The target is CbiX, a cobalamin biosynthesis protein from Desulfovibrionales. The site bound by the modelled nanobody spans a helix rich in charged residues, the loop and strand that follow it, and a largely hydrophobic patch where that strand meets a second helix.

Target sequence: MKKTGMIVLGHGSRRREAARQFEEMVRRVAGSLPQVVVVPAFFSLGQPDLPTQVQILESHGCGRIVIMPYFLYNGVHIEKDIPALLAELERRYPHLDFVLQPTLENDPAMERLVLERLQDAITL

Starting nanobody: EVQLVESGGGVVQPGRSLRLSCAASGFTFSISDMHWVRQAPGKGLEWIGNISPDGTPQYNPSLKSLVTISRDDSTNTLYLQMNSLRAEDTAIYYCAKSDFGVAGPAGIQFLDYWGKGTLVTVSS

Folding the sequences together gives this model.
């Protein structure tokens, strides 16, 4: 079985604090997944970017790379930019298996969270 | 160049406590994830834990009650406090880091820089 590395891919931010909060969330997720490495990457604003994290995971023996886009909506990044970048990475790394996970769009867990937040705001 | 130097090892009796130090230089310590790893005689590497740049530690669940990881960014020093030491805690203890912000137990495969280690012997 090929060794799996996982990337949580965020858009990024010019604000260092927002990027740091995203990185800390990914660190918490990594702490809960003892069998696989989980690292952050930034699509647009920040380092490391997706190609950088792919190269690092490949150089450490990963043969399967799972990418989870941390996006609330399937906008132009999901529909065009990320698939184009992934196609280039597949050409550069023909020996790697890439898996692109769905975004957070229309996820029932996200909808449940929104409902809970609104219910909590209703004065009891 | 990255340098990591562990200290504080030695011979201790079972049930005692010991604090190990790791002096870091050659990189920006305050933004780095840092790890402690140990290797008992004849055994493989065992991840003890990591600490993020914001000071939040994560621990191997089997060691969580026995260890505390802390950092002092003003002195570029990483610490491992070990309590209630047992004979099976005899090991070489390493501090380590990666270039790209790895956290969690699976991150051990991605640690690029290691100290030479400090020996802790727990013996009657």
């Amino acid at each position: 079985m090929k060794k799996t590395g996982m990337i949580v891919l965020g858009h990024g931010s010019r604000r260092r604090e927002a990027a740091r909060q995203f990185e800390e969330m990914v660190r918490r997720v990594a702490g809960s997944l003892p069998q696989v490495v989980v690292v952050p990457a930034f699509f647009s604003l920040g380092q490391p970017d997706l190609p950088t994290q792919v190269q690092i995971l490949e150089s450490h023996g990963c043969g399967r790379i799972v990418i989870m886009p941390y996006f609330l909506y399937n906008g132009v990044h999901i529909e065009k930019d990320i698939p184009a970048l992934l196609a280039e990475l597949e050409r550069r790394y023909p020996h790697l298996d890439f898996v692109l996970q769905p975004t957070l769009e229309n996820d029932p867990a996200m909808e449940r969270l929104v409902l809970e937040r609104l219910q909590d705001a209703i004065t009891l | 160049e990255v340098q990591l130097v562990e200290s504080g090892g030695g011979v201790v009796q079972p049930g005692r406590s010991l604090r190990l130090s790791c002096a870091a230089s050659g990189f920006t310590f305050s933004i780095s994830d840092m790890h402690w790893v140990r290797q008992a005689p004849g055994k493989g590497l065992e991840w003890i834990g990591n600490i993020s740049p914001d000071g939040t530690p994560q621990y191997n669940p089997s060691l969580k009650s026995l260890v505390t990881i802390s950092r002092d960014d003003s002195t570029n020093t990483l610490y491992l406090q070990m309590n209630s030491l047992r004979a099976e805690d005899t090991a070489i203890y390493y501090c380590a880091k990666s270039d790209f912000g790895v956290a969690g137990p699976a991150g051990i495969q991605f640690l690029d820089y290691w100290g030479k280690g400090t020996l802790v012997t727990v013996s009657s």

The structures and effects on binding described here are all computed predictions, not measurements. Residues are numbered sequentially along each chain, not by an antibody scheme. Every edit is in the binder's complementarity-determining regions (CDRs), and each variant is built from, and compared with, the best design so far.

## Pro105Ala

Binder Pro105, in CDR3, rests against target Gly31 and Pro34. What does Pro105Ala do? It is predicted to weaken binding greatly, and no reliable pose emerges. Proline probably supplies both a fitting surface and a stiff backbone, and it stays.

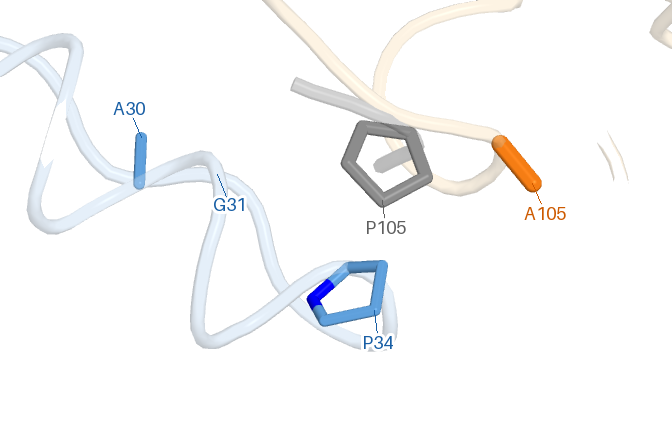
Pro105Ala beside target Gly31 and Pro34, with the old side chain gray, the new one orange and target residues blue. Each close-up shows one of several predicted models, with close polar atoms joined by dashes; the text goes by what most predictions agree on, which may be fewer bonds.

## Gln58Ser

In CDR2, Gln58 hydrogen-bonds to the backbone of target Arg27 and Gly31. How does the shorter polar side chain of Gln58Ser fare? Binding is predicted to weaken sharply. The binder's placement becomes uncertain, perhaps because serine cannot reach that backbone.

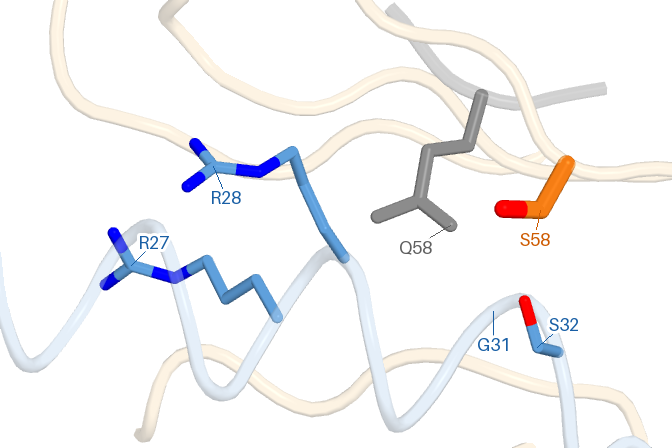
Gln58Ser near target Arg27, Arg28, Gly31 and Ser32.

## Ala103Ser

CDR3's Ala103 lies against target Arg27. What happens when Ala103Ser adds a hydroxyl? The edit is predicted to weaken binding. No dependable pose shows why, but the hydroxyl may lose water without gaining a partner.

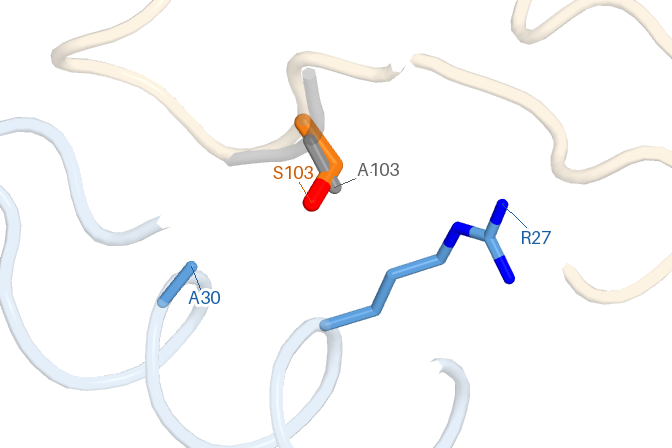
Ala103Ser with target Arg27 and Ala30.

## Phe100Leu and Asp112Ala

In CDR3, Phe100 covers target Val39, Ile56 and His60, and Asp112 hydrogen-bonds to that same histidine. What follows from Phe100Leu with Asp112Ala? The pair is predicted to weaken binding severely, leaving the complex poorly defined. Both edits may withdraw support from the histidine, though this variant cannot separate their effects.

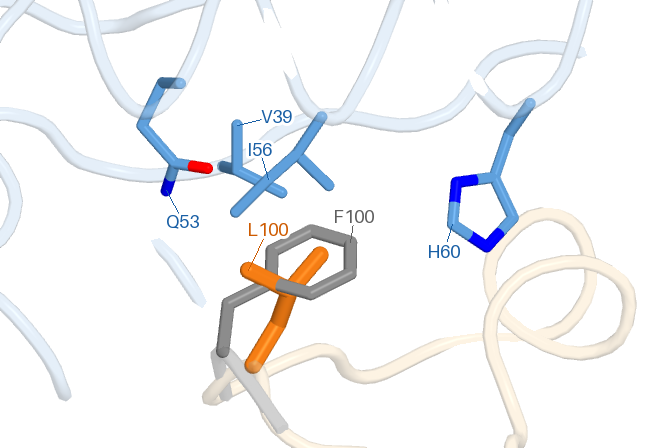
Phe100Leu among target Val39, Gln53, Ile56 and His60.

## Gln109Glu and Phe110Glu

CDR3's Gln109 hydrogen-bonds to target Lys3, while its neighbor Phe110 sits among target Val37, Leu57, His60 and Cys62. How does the site respond to two acids, Gln109Glu and Phe110Glu? Together they are predicted to weaken binding greatly, with no clear docking arrangement. An acid could suit the lysine, so charge in the hydrophobic patch is the likelier cause.

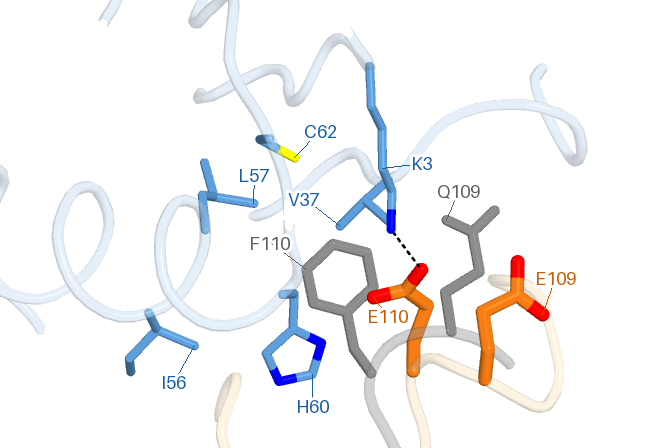
Gln109Glu and Phe110Glu with target Lys3, Val37, Leu57, His60 and Cys62.

## Pro53Gln

CDR2's Pro53 only grazes target Arg27. Does Pro53Gln make a difference? It is predicted to weaken binding by a wide margin, and the pose becomes unreliable. So slight a contact does not explain this; proline may instead hold the loop in shape.

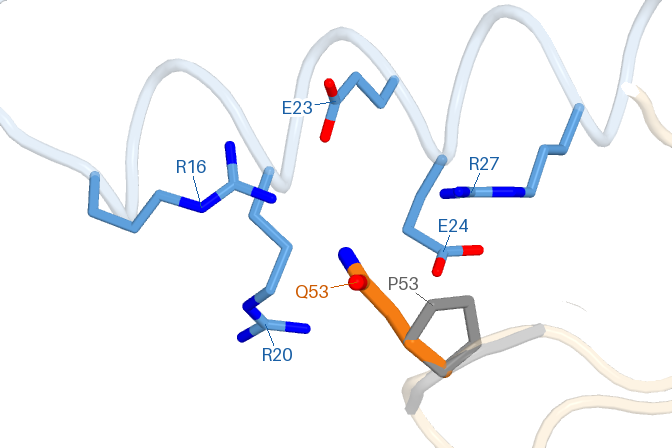
Pro53Gln, laid onto the earlier design's pose, near target Arg20, Glu23, Glu24 and Arg27.

## Thr56Asn and Gln109Asp

Thr56 in CDR2 has no consistent target partner, and Gln109 in CDR3 hydrogen-bonds to target Lys3. What comes of Thr56Asn with Gln109Asp? The pair is predicted to strengthen binding greatly, and both edits are carried forward. Binder Asn56 hydrogen-bonds to target Glu24, and binder Asp109 forms a salt bridge with the lysine. Either or both could account for the gain, and an acid at binder position 109 is evidently acceptable here.

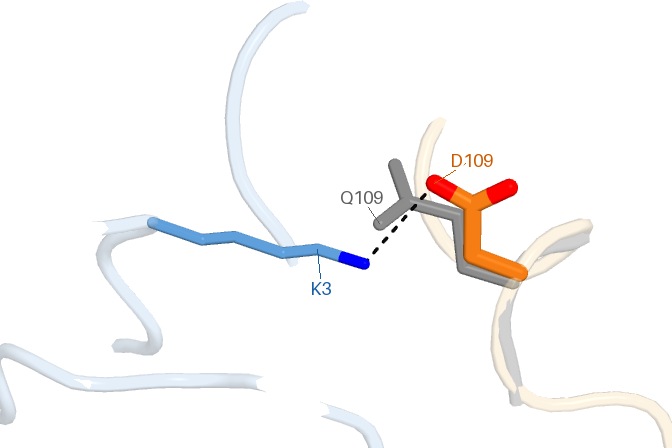
Gln109Asp beside target Lys3.

## Ser52Asn and Asp54Gly

CDR2's Ser52 hydrogen-bonds to target Glu24 and leans on target Arg27. Binder Asp54 makes a salt bridge with target Arg20 but also presses against the like-charged Glu24. What is the balance after Ser52Asn and Asp54Gly? Binding is predicted to weaken, so neither is kept. In the binder, Asn52 retains serine's contacts, Gly54 makes no lasting ones, and Asn56 loses its hydrogen bond. These losses seem to outweigh any relief from repulsion.

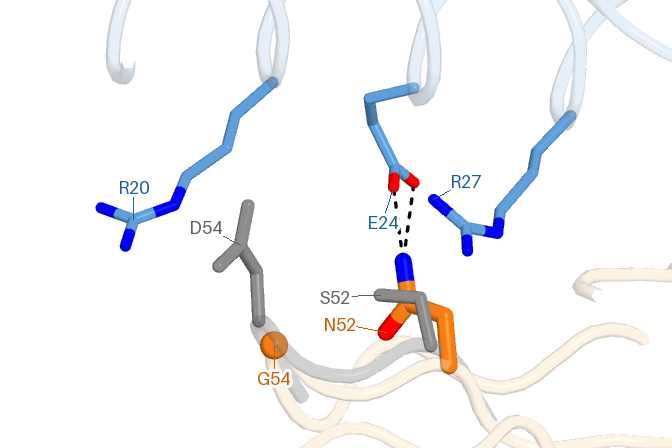
Ser52Asn and Asp54Gly facing target Arg20, Glu24 and Arg27.

## Ser52Ala and Asp112Ala

Binder Ser52 and Asp112 hydrogen-bond to target Glu24 and His60, respectively. What if Ser52Ala and Asp112Ala trim both to methyl groups? This variant is predicted to weaken binding sharply and has no trustworthy pose. Losing a polar anchor on each helix is a plausible reason, with each edit's share unknown.

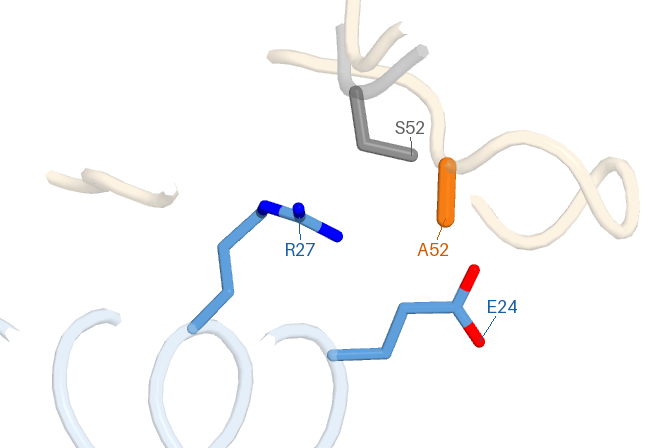
Ser52Ala next to target Glu24 and Arg27.

## Ala106Val and Asp109Gln

CDR3's Ala106 now touches target Val36 and Val37, while binder Asp109 pairs with target Lys3. How do Ala106Val and Asp109Gln compare? They are predicted to weaken binding greatly, and the binder cannot be placed with confidence. Glutamine gives up the charge pairing, and branched valine may crowd a close fit; either could be responsible.

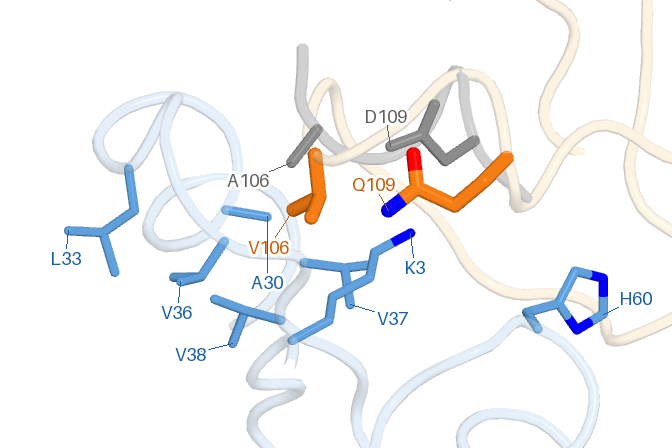
Ala106Val and Asp109Gln, laid onto the earlier design's pose, with target Lys3, Val36 and Val37.

## Asp54Tyr

Binder Asp54 still sits between an attracting charge, target Arg20, and a repelling one, target Glu24. What does the neutral ring of Asp54Tyr do there? It is predicted to strengthen binding and joins the best design so far. Tyrosine lies against both residues and hydrogen-bonds to target Glu23. It probably removes the repulsion while preserving contact that glycine cannot offer.

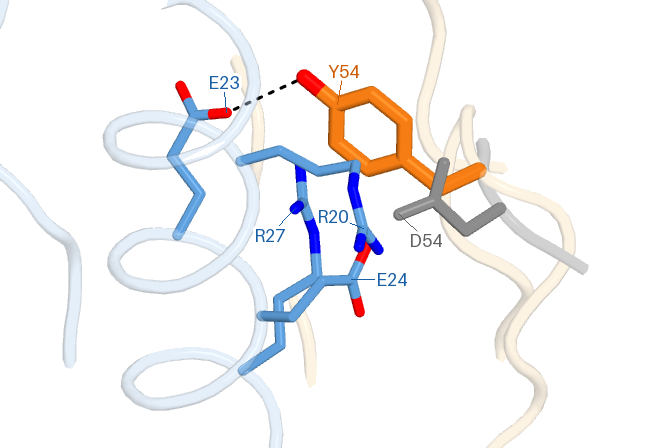
Asp54Tyr with target Arg20, Glu23, Glu24 and Arg27.

## Gly101Phe

CDR3's Gly101 just brushes target Val39. What happens when Gly101Phe introduces a large side chain? Binding is predicted to strengthen, and the edit is kept. The ring meets target Val26, Arg27, Val39 and Pro40, apparently filling space between helix and strand. Binder Phe100 and Asp112 also gain packing against target His60, while binder Ala106 loses touch with target Val37.

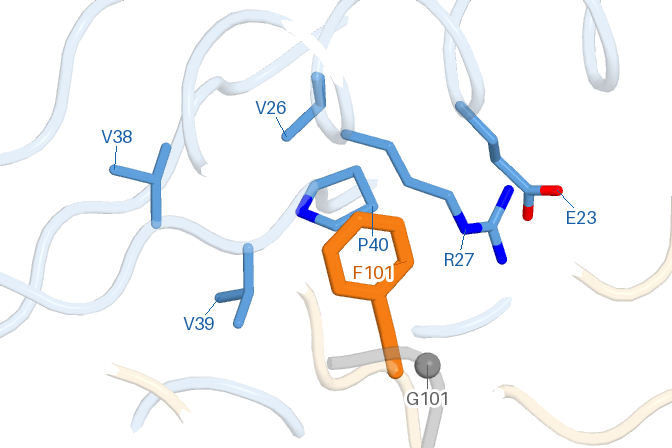
Gly101Phe among target Val26, Arg27, Val39 and Pro40.

## Phe100Leu

Binder Phe100 now rests on target Ile56 and His60. What does Phe100Leu do by itself? The edit is predicted to weaken binding severely. Leucine keeps the isoleucine contact but loses the histidine, and binder Phe101 trades target Val26, Arg27 and Val39 for Glu23. The ring at position 100 thus seems both to cover the histidine and to position its neighbor.

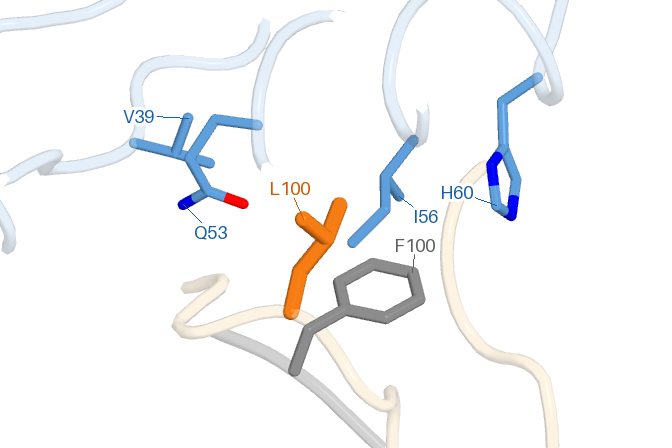
Phe100Leu beside target Val39, Gln53, Ile56 and His60.

## Ser52Ile and Phe110Glu

Binder Ser52 contacts target Glu24 and Arg27, and binder Phe110 nestles among target Lys3, Val37, Leu57, His60 and Cys62. What if Ser52Ile makes the first nonpolar and Phe110Glu makes the second charged? Binding is predicted to weaken greatly, without a settled pose. Isoleucine's side chain cannot hydrogen-bond and glutamate is costly to bury, so both may contribute.

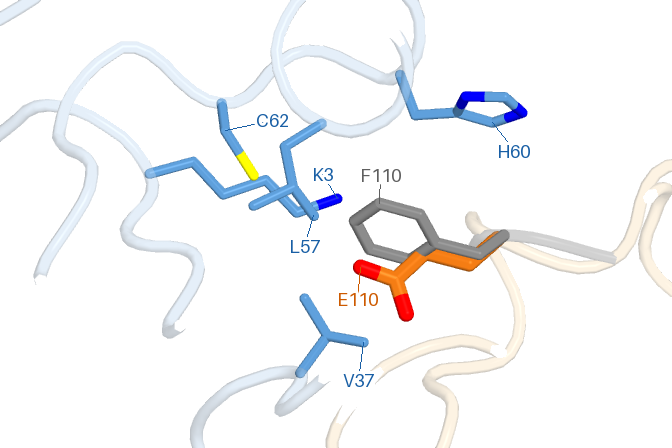
Phe110Glu, laid onto the earlier design's pose, among target Lys3, Val37, Leu57, His60 and Cys62.

## Tyr54Phe

In the best design so far, Tyr54 lies along target Arg20 and Glu24. Does removing its hydroxyl with Tyr54Phe matter? Predicted binding is essentially unchanged, and tyrosine stays. Phenylalanine touches the same residues, which suggests that the ring does the work.

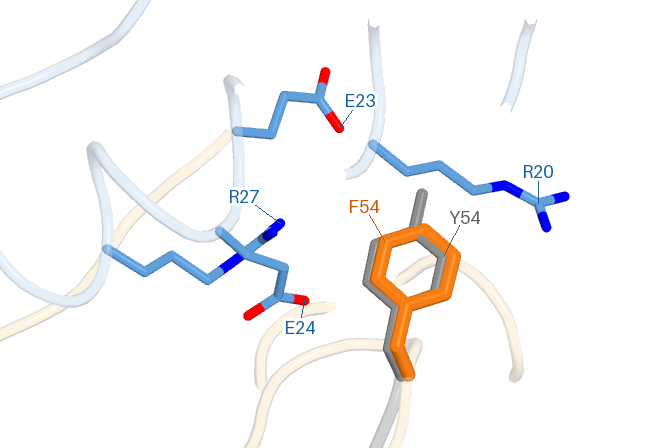
Tyr54Phe near target Arg20, Glu23, Glu24 and Arg27.

## Gln58Glu and Ala106Thr

Binder Gln58 hydrogen-bonds to the backbone of target Arg27, and binder Ala106 touches target Val36. Where do Gln58Glu and Ala106Thr lead? The combination is predicted to weaken binding sharply and yields no convincing pose. Glutamate cannot donate a hydrogen bond to a backbone carbonyl, and threonine may be too bulky, but neither explanation is tested alone.

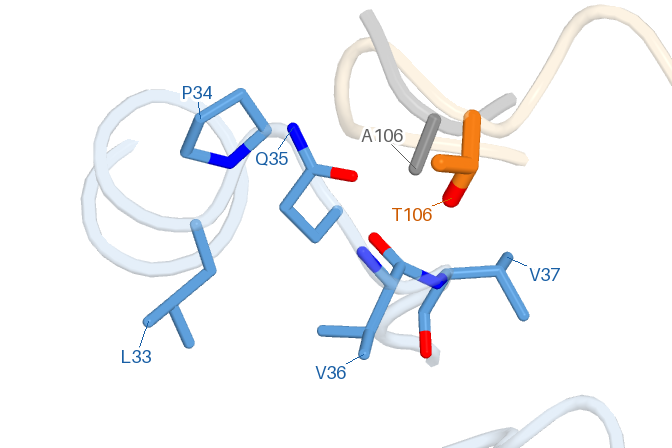
Ala106Thr beside the target loop from Leu33 to Val37.

## Gly104Trp

CDR3's Gly104 makes only glancing contact with target Ala30 and Gly31. What does the large ring of Gly104Trp bring? It is predicted to weaken binding greatly, so glycine stays. Tryptophan reaches target Pro34, but binder Ala103, Pro105 and Phe110 lose their respective contacts with target Arg27, Gly31 and Cys62. The ring probably lacks room and displaces the loop.

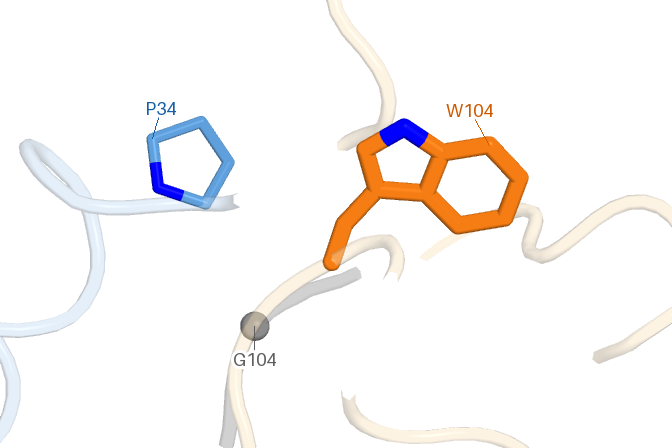
Gly104Trp beside target Pro34, with the old binder laid onto the new pose.

## What the predictions favor

The best design overall carries Asp54Tyr, Thr56Asn, Gly101Phe and Gln109Asp, and is predicted to bind far more strongly than the starting nanobody.

Its sequence: EVQLVESGGGVVQPGRSLRLSCAASGFTFSISDMHWVRQAPGKGLEWIGNISPYGNPQYNPSLKSLVTISRDDSTNTLYLQMNSLRAEDTAIYYCAKSDFFVAGPAGIDFLDYWGKGTLVTVSS

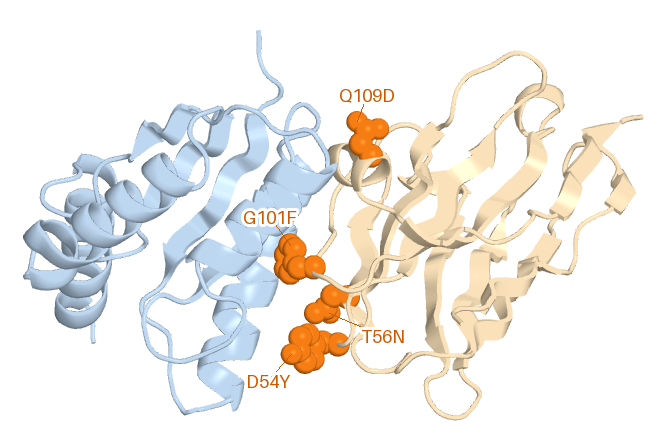
The whole final complex, with the target pale blue, the binder pale orange and side chains that differ from the start as orange spheres.

Against the target's hydrophobic surface, the predictions favor aromatic rings in CDR3: Phe100 on target Ile56 and His60, Phe101 between helix and strand, and Phe110 in the patch around target Val37 and Leu57. Single edits support the first two, while the case for Phe110 rests on its contacts and on paired edits.

Along the charged helix, they favor a neutral ring, tyrosine or phenylalanine, at binder position 54, with hydrogen bonds from binder Ser52, Asn56 and Gln58. Binder acids complete the modelled interface: Asp109 meets target Lys3, Asp112 meets target His60, and the unedited Asp33 of CDR1 meets target Arg27.

The predictions also favor keeping binder Pro53 and Pro105, along with small residues at positions 103, 104 and probably 106. They argue against shortening Gln58, placing charge in the hydrophobic patch, or adding bulk where CDR3 already runs close to the target.